# A nanobody against a bacterial copper-binding protein

The target is a copper-binding protein from Pseudomonadota, possibly one domain of it.

Target sequence: MHTVAKLALAAAILGTAPFSSHAASDETTPSASAQSDGQMSEGEIRKVDKEARKITIRHGELKNLEMPPMTMVFQVKEPEMVDKVKQGDKVSFLAEKIGGKFTVTQIQVKQ

Starting nanobody sequence: EVQLVESGGGVVQPGGSLRLSCVASRIPLRLLNMAWYRQTPGNQRDWLATINTEGDTNYADSVKGRFTVSRDNAKNTVYLQMNSLRPEDTALYYCRDLSRDYWGQGTLVTVSS

Modelled complex:
């Protein structure tokens, strides 16, 4: 229910009739903070290689991978991720080891 | 499989210095992201420093400014220079290959007056 953030139904949020006026107004605004999963890690983009679909991140601890702070090269799970970031961006991201390769599976730019 | 052997531990007085070595074999060091950890009895291993394949480093706050990690790829060796040692630095020190999660056997450092 609360996760109806950028949700399929919530996708009509902007165009919702200006209030099913007397319905308990539905309420639901996606919480941006709910999308910051507890396993997300912090980092800074050091390099983007769009052709190789790789991102170099100077990151803090990756608790889910038992990885200490370091600068490391990651693959991306979705090709589009390399287009969402640029050198210098501060990011919140999730990485996983997929097929023996450290792979970014979620990423968002912070400001 | 990589093989890691630490050395250089010993007994020093507070304020002293030691340099630890970690010799890698079976895989060239230039391919390895490496880290140093330490462990006291009854506790989990604490991360101290990391050095990646490009020579970029990171340090735990507890040792920043006192410890320096470095690498010599020609000698297949990673170093931990430890200065201004304190009694609480007494521990078994390990190097770790971060990509394959391999550990050396450790080298003991004792800081005691």
């Amino acid at each position: 229910m609360h996760t109806v953030a950028k949700l399929a139904l919530a996708a009509a949020i902007l165009g919702t009739a200006p209030f099913s006026s007397h319905a308990a107004s539905d309420e639901t605004t996606p919480s941006a903070s709910a999308q910051s999963d507890g396993q997300m890690s912090e980092g800074e983009i050091r390099k983007v290689d769009k052709e190789a679909r790789k991102i170099t991140i100077r990151h803090g601890e990756l608790k889910n991978l038992e990885m200490p702070p370091m600068t490391m090269v990651f693959q991306v799970k979705e090709p589009e991720m390399v287009d969402k970031v640029k050198q210098g961006d501060k990011v919140s991201f999730l990485a996983e080891k997929i097929g023996g390769k450290f792979t970014v599976t979620q990423i968002q730019v912070k400001q | 499989e990589v093989q890691l052997v630490e050395s250089g531990g010993g007994v020093v007085q507070p304020g002293g210095s030691l340099r630890l070595s970690c010799v890698a074999s079976r895989i060239p060091l230039r391919l390895l992201n490496m880290a140093w950890y330490r462990q006291t009895p009854g506790n989990q291993r604490d991360w101290l420093a990391t050095i990646n394949t490009e020579g970029d480093t990171n340090y735990a706050d507890s040792v920043k400014g006192r410890f320096t990690v470095s690498r010599d790829n020609a000698k297949n060796t990673v170093y931990l220079q430890m200065n201004s040692l304190r009694p609480e630095d007494t521990a078994l020190y390990y190097c770790r290959d971060l990509s394959r999660d391999y550990w050396g056997q450790g080298t003991l450092v004792t800081v005691s007056s």

The site comprises a target loop, E66 to P69, and the strand residues R58, M70, T71, M72 and F102. Numbering runs sequentially along each chain rather than following an antibody scheme. All structures and binding effects described here are predictions, not measurements. Each mutant is compared with the parent sequence, the best design up to that point.

## The CDRs around the target's P68 and M70

What happens when the binder's T50G in CDR2 joins L98F and S99G in CDR3?

Prediction: The mutant underperforms by a wide margin in silico. G50 loses threonine's hydrogen bond to the target's P69 backbone and its packing on M70, while G99 drops a backbone bond to the target's K97. F98 adds the target's M72 and F102 to leucine's contacts with M67, P68 and M70, but the pose shifts. No single mutation can be blamed.

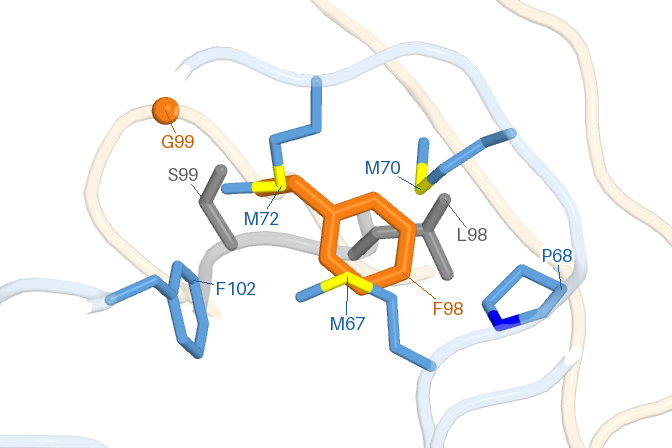
L98F and S99G beside the target's M67, P68, M70, M72 and F102, with old side chains gray, new ones orange and target residues blue. Dashes in these pictures mark polar contacts in a single prediction; some don't hold up in repeat predictions, and the text doesn't count them.

What does L98W do on its own?

Prediction: It is predicted to bind far worse. Tryptophan keeps leucine's partners and also reaches the target's E66. However, the binder's R96 loses its hydrogen bond to the E66 backbone, and S99 its bond to K97. The large ring probably crowds these neighbors.

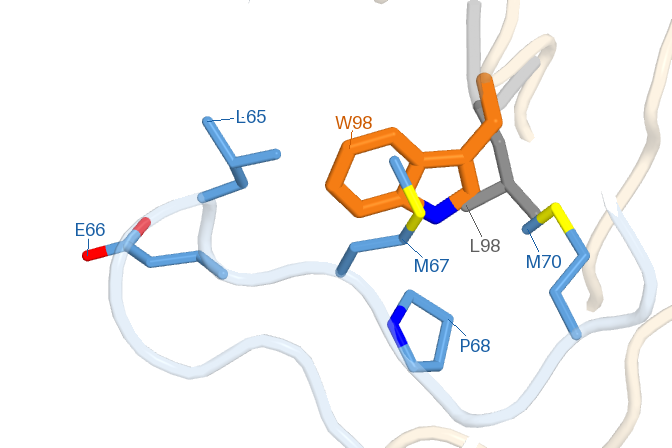
L98W with the target's L65, E66, M67, P68 and M70.

How does L98Y compare?

Prediction: This mutant also falls far below the parent sequence in silico. Tyrosine retains the packing and hydrogen-bonds to the target's E66 backbone, but the pose shifts and the binder's R96 and S99 again lose their bonds. An aromatic ring seems too bulky here.

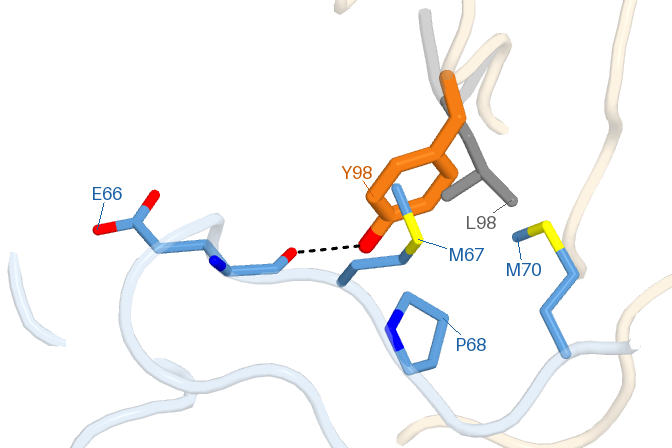
L98Y with the target's E66, M67, P68 and M70, the old binder overlaid on the new pose.

What about N33F in the binder's CDR1?

Prediction: Modelled binding is worse. Asparagine rests against the target's M70, and phenylalanine extends that contact to M72. Aromatic rings often suit methionine, so the contacts alone do not explain the decline.

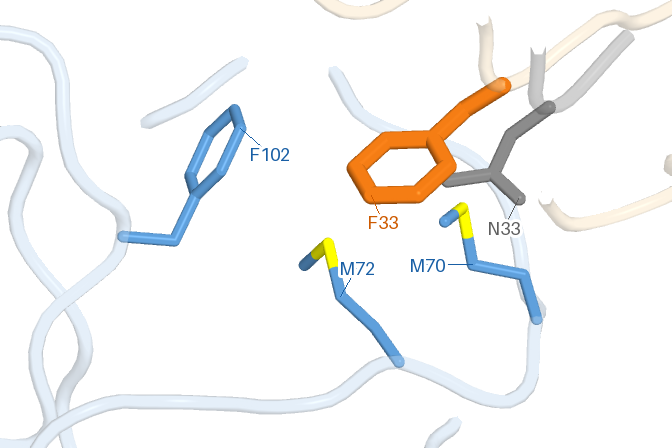
N33F near the target's M70, M72 and F102.

How does T50I fare in CDR2?

Prediction: It underperforms badly in silico. Isoleucine lies against the target's P68 and M70 but has no hydroxyl to bond with the P69 backbone. The pose shifts, the binder's N52 loses its bond to the target's T71 backbone, and framework residues Y37 and R45 engage the target's E66. Threonine's bond may help hold the binder in register.

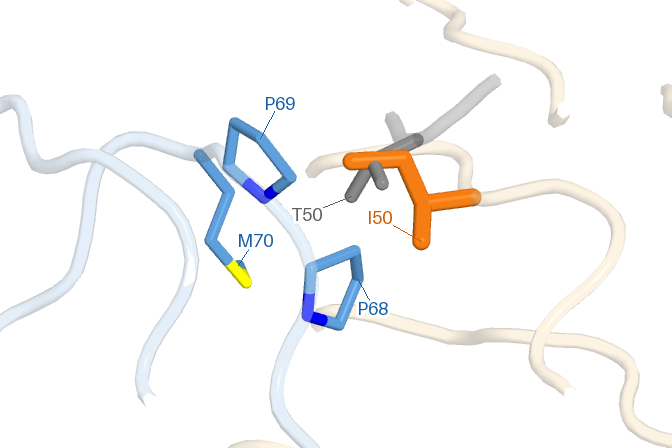
T50I with the target's P68, P69 and M70.

What is the effect of L98I in CDR3?

Prediction: The mutant outperforms the parent sequence in silico and takes its place. Isoleucine keeps contact with the target's P68 and M70 while giving up M67. It is the same size as leucine but branches closer to the backbone, which may fit better or steady the loop.

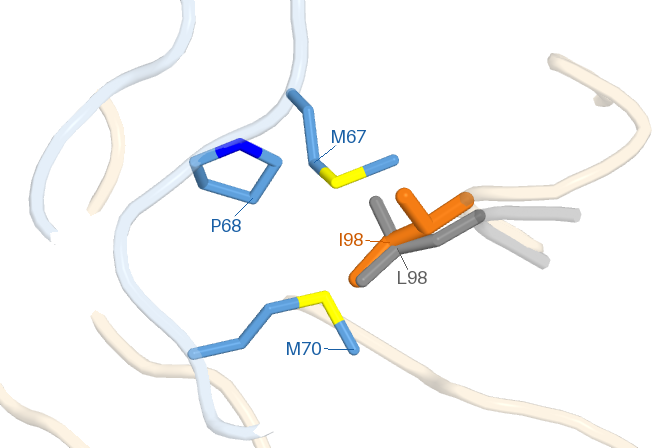
L98I with the target's M67, P68 and M70.

## CDR2, CDR3 and the target's strands

What comes of combining T57W, N58D and S99I?

Prediction: The mutant is predicted to bind better, and all three mutations are carried forward alongside L98I. The binder's D58 still lies against the target's P69 and adds a salt bridge to the target's R58. I99 trades a backbone bond to K97 for hydrophobic contact with the target's F102.

W57 only grazes the target's R58, where threonine made a backbone hydrogen bond, and the binder's D56 loses its links to R58 and T71. The new salt bridge and packing plausibly outweigh these losses, but their separate shares are unknown.

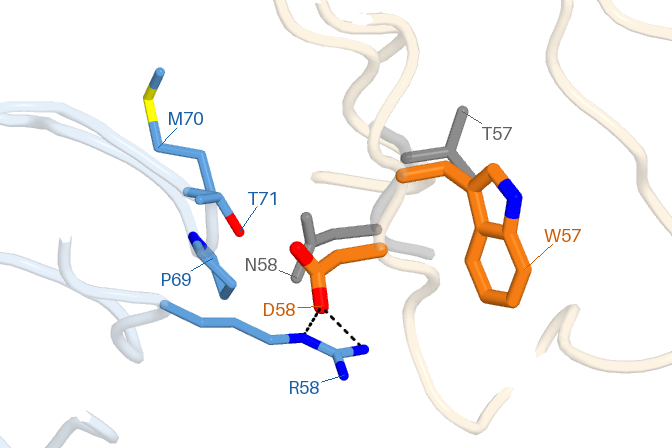
N58D and T57W with the target's R58, P69, M70 and T71.

How do A35V, N52L and D58E behave together?

Prediction: Computed binding is much worse. V35 settles against the target's P68, which alanine scarcely reached, and L52 swaps the T71 backbone bond for contact with M70. E58 keeps its charge but holds neither the target's R58 nor P69. The pose shifts and the binder's T50 loses its contacts. The missing polar links are a likely cause, though none is tested alone here.

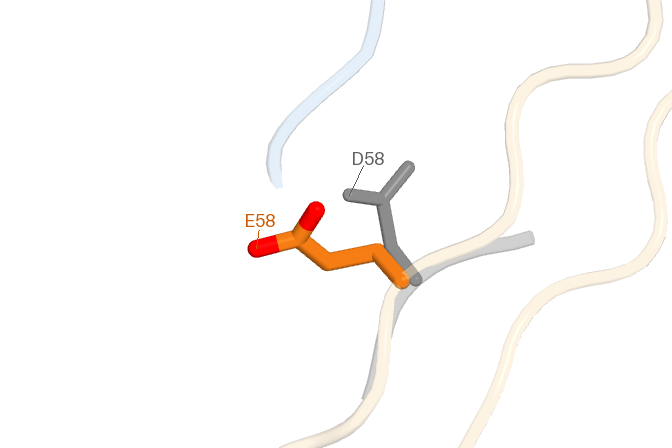
D58E, with the old binder overlaid on the new pose and no target residue near enough to draw.

## Along the target's E66 to M70 stretch

What does I98M do in CDR3?

Prediction: It underperforms the parent sequence heavily in silico. Methionine keeps the target's P68 and M70 and regains M67, and the binder's D101 no longer sits close to the like-charged E66. These apparently helpful changes do not explain the result. A flexible, unbranched chain may simply fit less well than isoleucine.

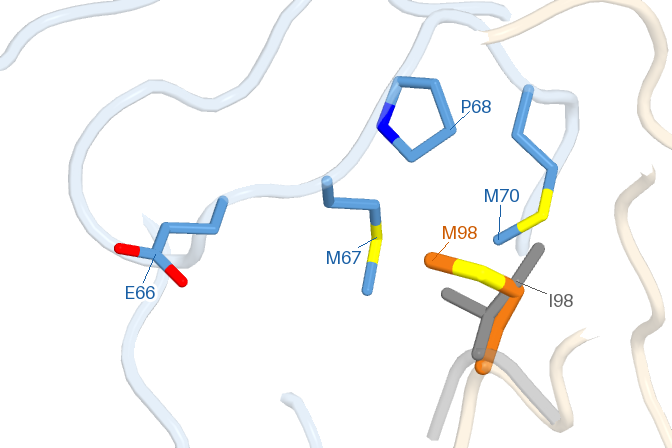
I98M with the target's E66, M67, P68 and M70, the old binder overlaid on the new pose.

What follows from D101Q, also in CDR3?

Prediction: The mutant performs about the same in silico, so D101 stays. Aspartate sits near the target's negative E66, whereas neutral glutamine only brushes L65 and E66 in a shifted pose. The repulsion appears to cost little, or the shift offsets its removal.

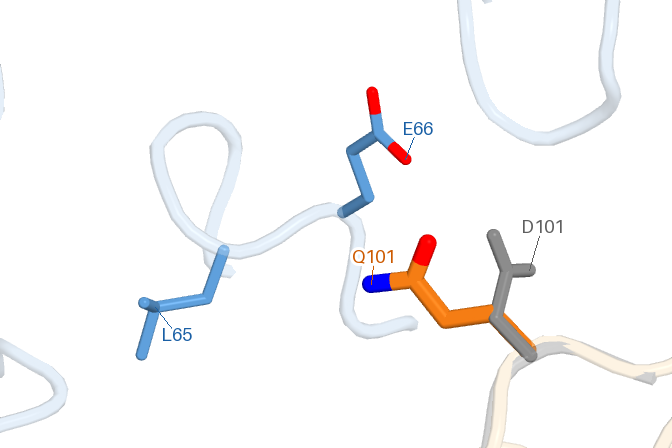
D101Q with the target's L65 and E66, the old binder overlaid on the new pose.

How does CDR1 respond to N33D?

Prediction: The mutant is expected to bind far worse, and no reliable pose emerges. Aspartate has nearly asparagine's shape, so placing a charge against the target's nonpolar M70 is a plausible cause. Without a trustworthy structure, that remains a guess.

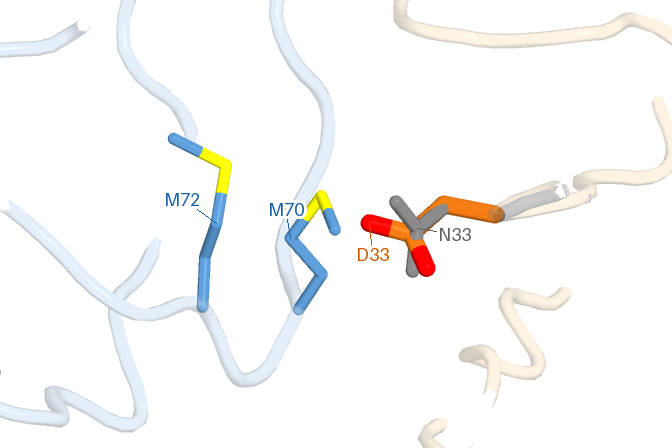
N33D near the target's M70 and M72, the mutant overlaid on the parent's pose.

What does T50V change?

Prediction: Predicted binding drops sharply. Valine mimics threonine's shape with a methyl in place of the hydroxyl, and it touches the target's P68 instead of P69 and M70. The pose shifts, undoing the binder's N52 hydrogen bond, D58 salt bridge and I99 packing. Together with T50I, this points to the hydroxyl as an anchor.

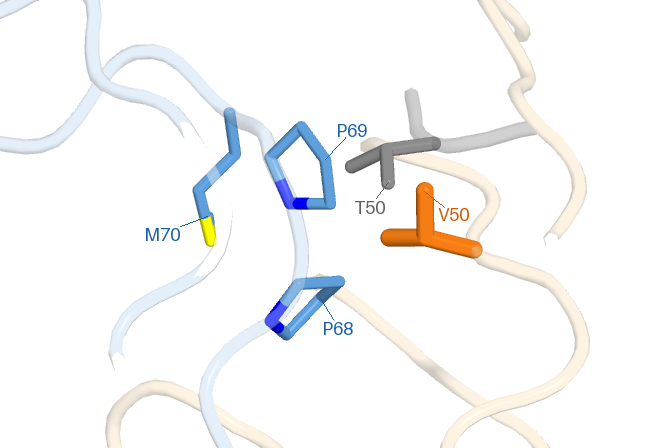
T50V with the target's P68, P69 and M70.

## CDR2 and CDR3 across the site

What results from N52Y, D58E and I98V together?

Prediction: The mutant underperforms greatly in silico and adopts a different pose. Y52 leaves the target's T71, bonding to the P69 backbone and lying against P69 and M70. E58 again has no stable partner, while V98 adds the target's M67 to P68 and M70. With so much rearranged, valine cannot be judged separately.

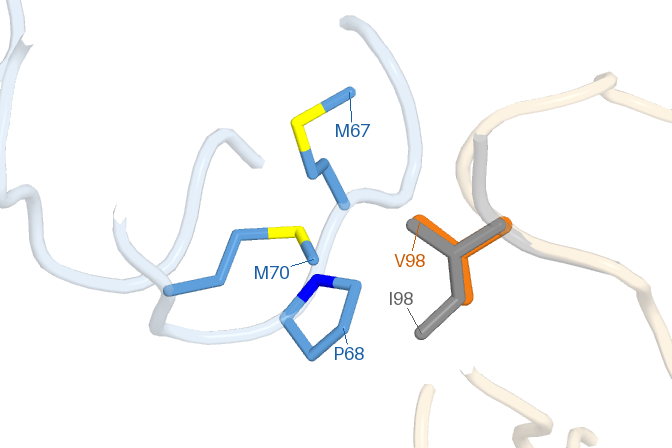
I98V with the target's M67, P68 and M70, the old binder overlaid on the new pose.

What about N52R, W57F and I98Q?

Prediction: Modelled binding is far worse, with no dependable pose from which to read contacts. A long, charged arginine replaces the asparagine that bonded to the target's T71, and polar glutamine replaces the isoleucine on P68 and M70. Either could be disruptive, and the effect of the smaller ring at binder position 57 is unknown.

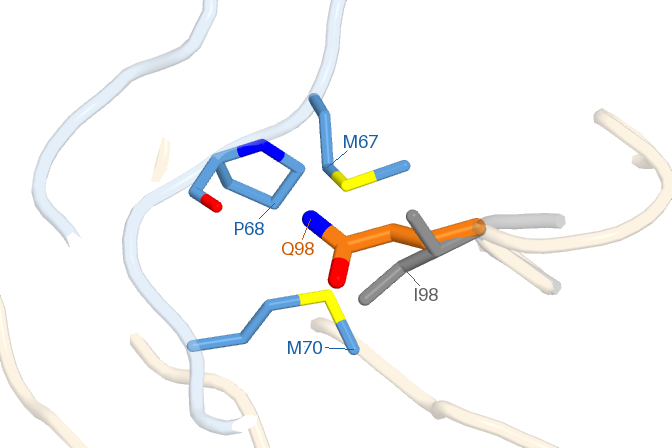
I98Q near the target's M67, P68 and M70, the mutant overlaid on the parent's pose.

How does the combination N52S, I98F and D101A perform?

Prediction: It trails the parent sequence by a long way in silico. S52 preserves the bond to the target's T71 backbone, F98 adds M67, and A101 removes the charge near E66. Yet the pose shifts, and the binder loses R96's bond to E66 and I99's contact with F102. The R96 loss echoes L98W and L98Y, making the ring a suspect without proving it responsible.

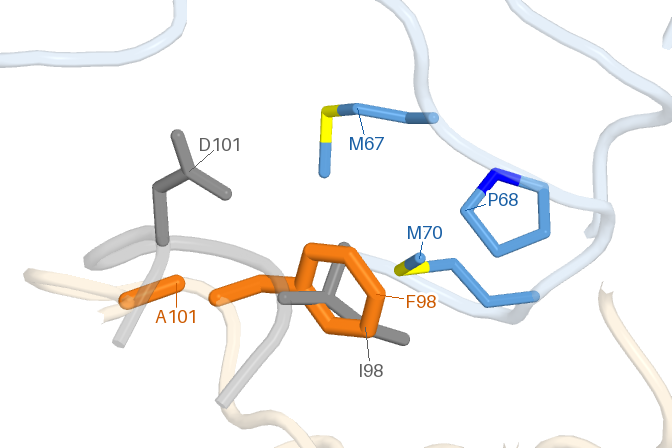
I98F and D101A with the target's M67, P68 and M70, the old binder overlaid on the new pose.

What does D58A do alone?

Prediction: It is predicted to bind much worse. Alanine loses both the salt bridge to the target's R58 and the contact with P69, and the pose shifts. This supports an important role for the binder's aspartate, though it does not separate charge from packing.

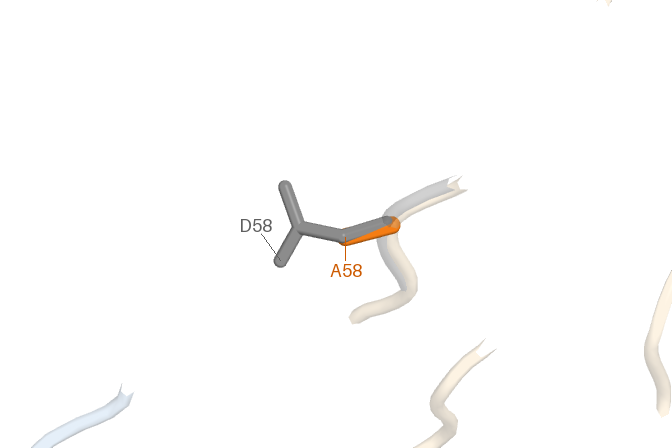
D58A, with the old binder overlaid on the new pose and no target residue near enough to draw.

## What this target wants from a binder

The best design carries T57W, N58D, L98I and S99I. It far outperforms the starting nanobody in silico, and its interface is predicted with confidence.

Final sequence: EVQLVESGGGVVQPGGSLRLSCVASRIPLRLLNMAWYRQTPGNQRDWLATINTEGDWDYADSVKGRFTVSRDNAKNTVYLQMNSLRPEDTALYYCRDIIRDYWGQGTLVTVSS

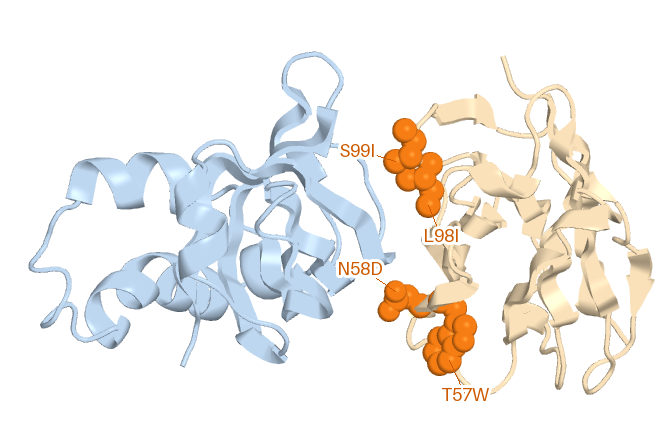
The final complex, with the target pale blue, the binder pale orange and side chains that differ from the start as orange spheres.

The predictions favor a compact hydrophobic center. The binder's I98 covers the target's P68 and M70, framework W47 lies on P68 and P69, and neutral N33 rests on M70. I99 reaches the target's F102, although neither its benefit nor that of W57 is isolated.

Around this center, the predictions favor precisely placed polar groups. The binder's T50, N52 and R96 bond to the target backbone at P69, T71 and E66 respectively, and the binder's D58 pairs with the target's R58. The evidence is most direct for T50 and D58, since N52 changes only in combinations and R96 is never mutated.

In the binder, the modelling argues against aromatic rings or methionine at 98, losing the hydroxyl at 50, phenylalanine or aspartate at 33, and alanine or possibly glutamate at 58. Neutralizing D101 with glutamine offers no computed gain. Extra contacts are a poor guide here: mutants that gain them while losing the polar anchors consistently underperform in silico.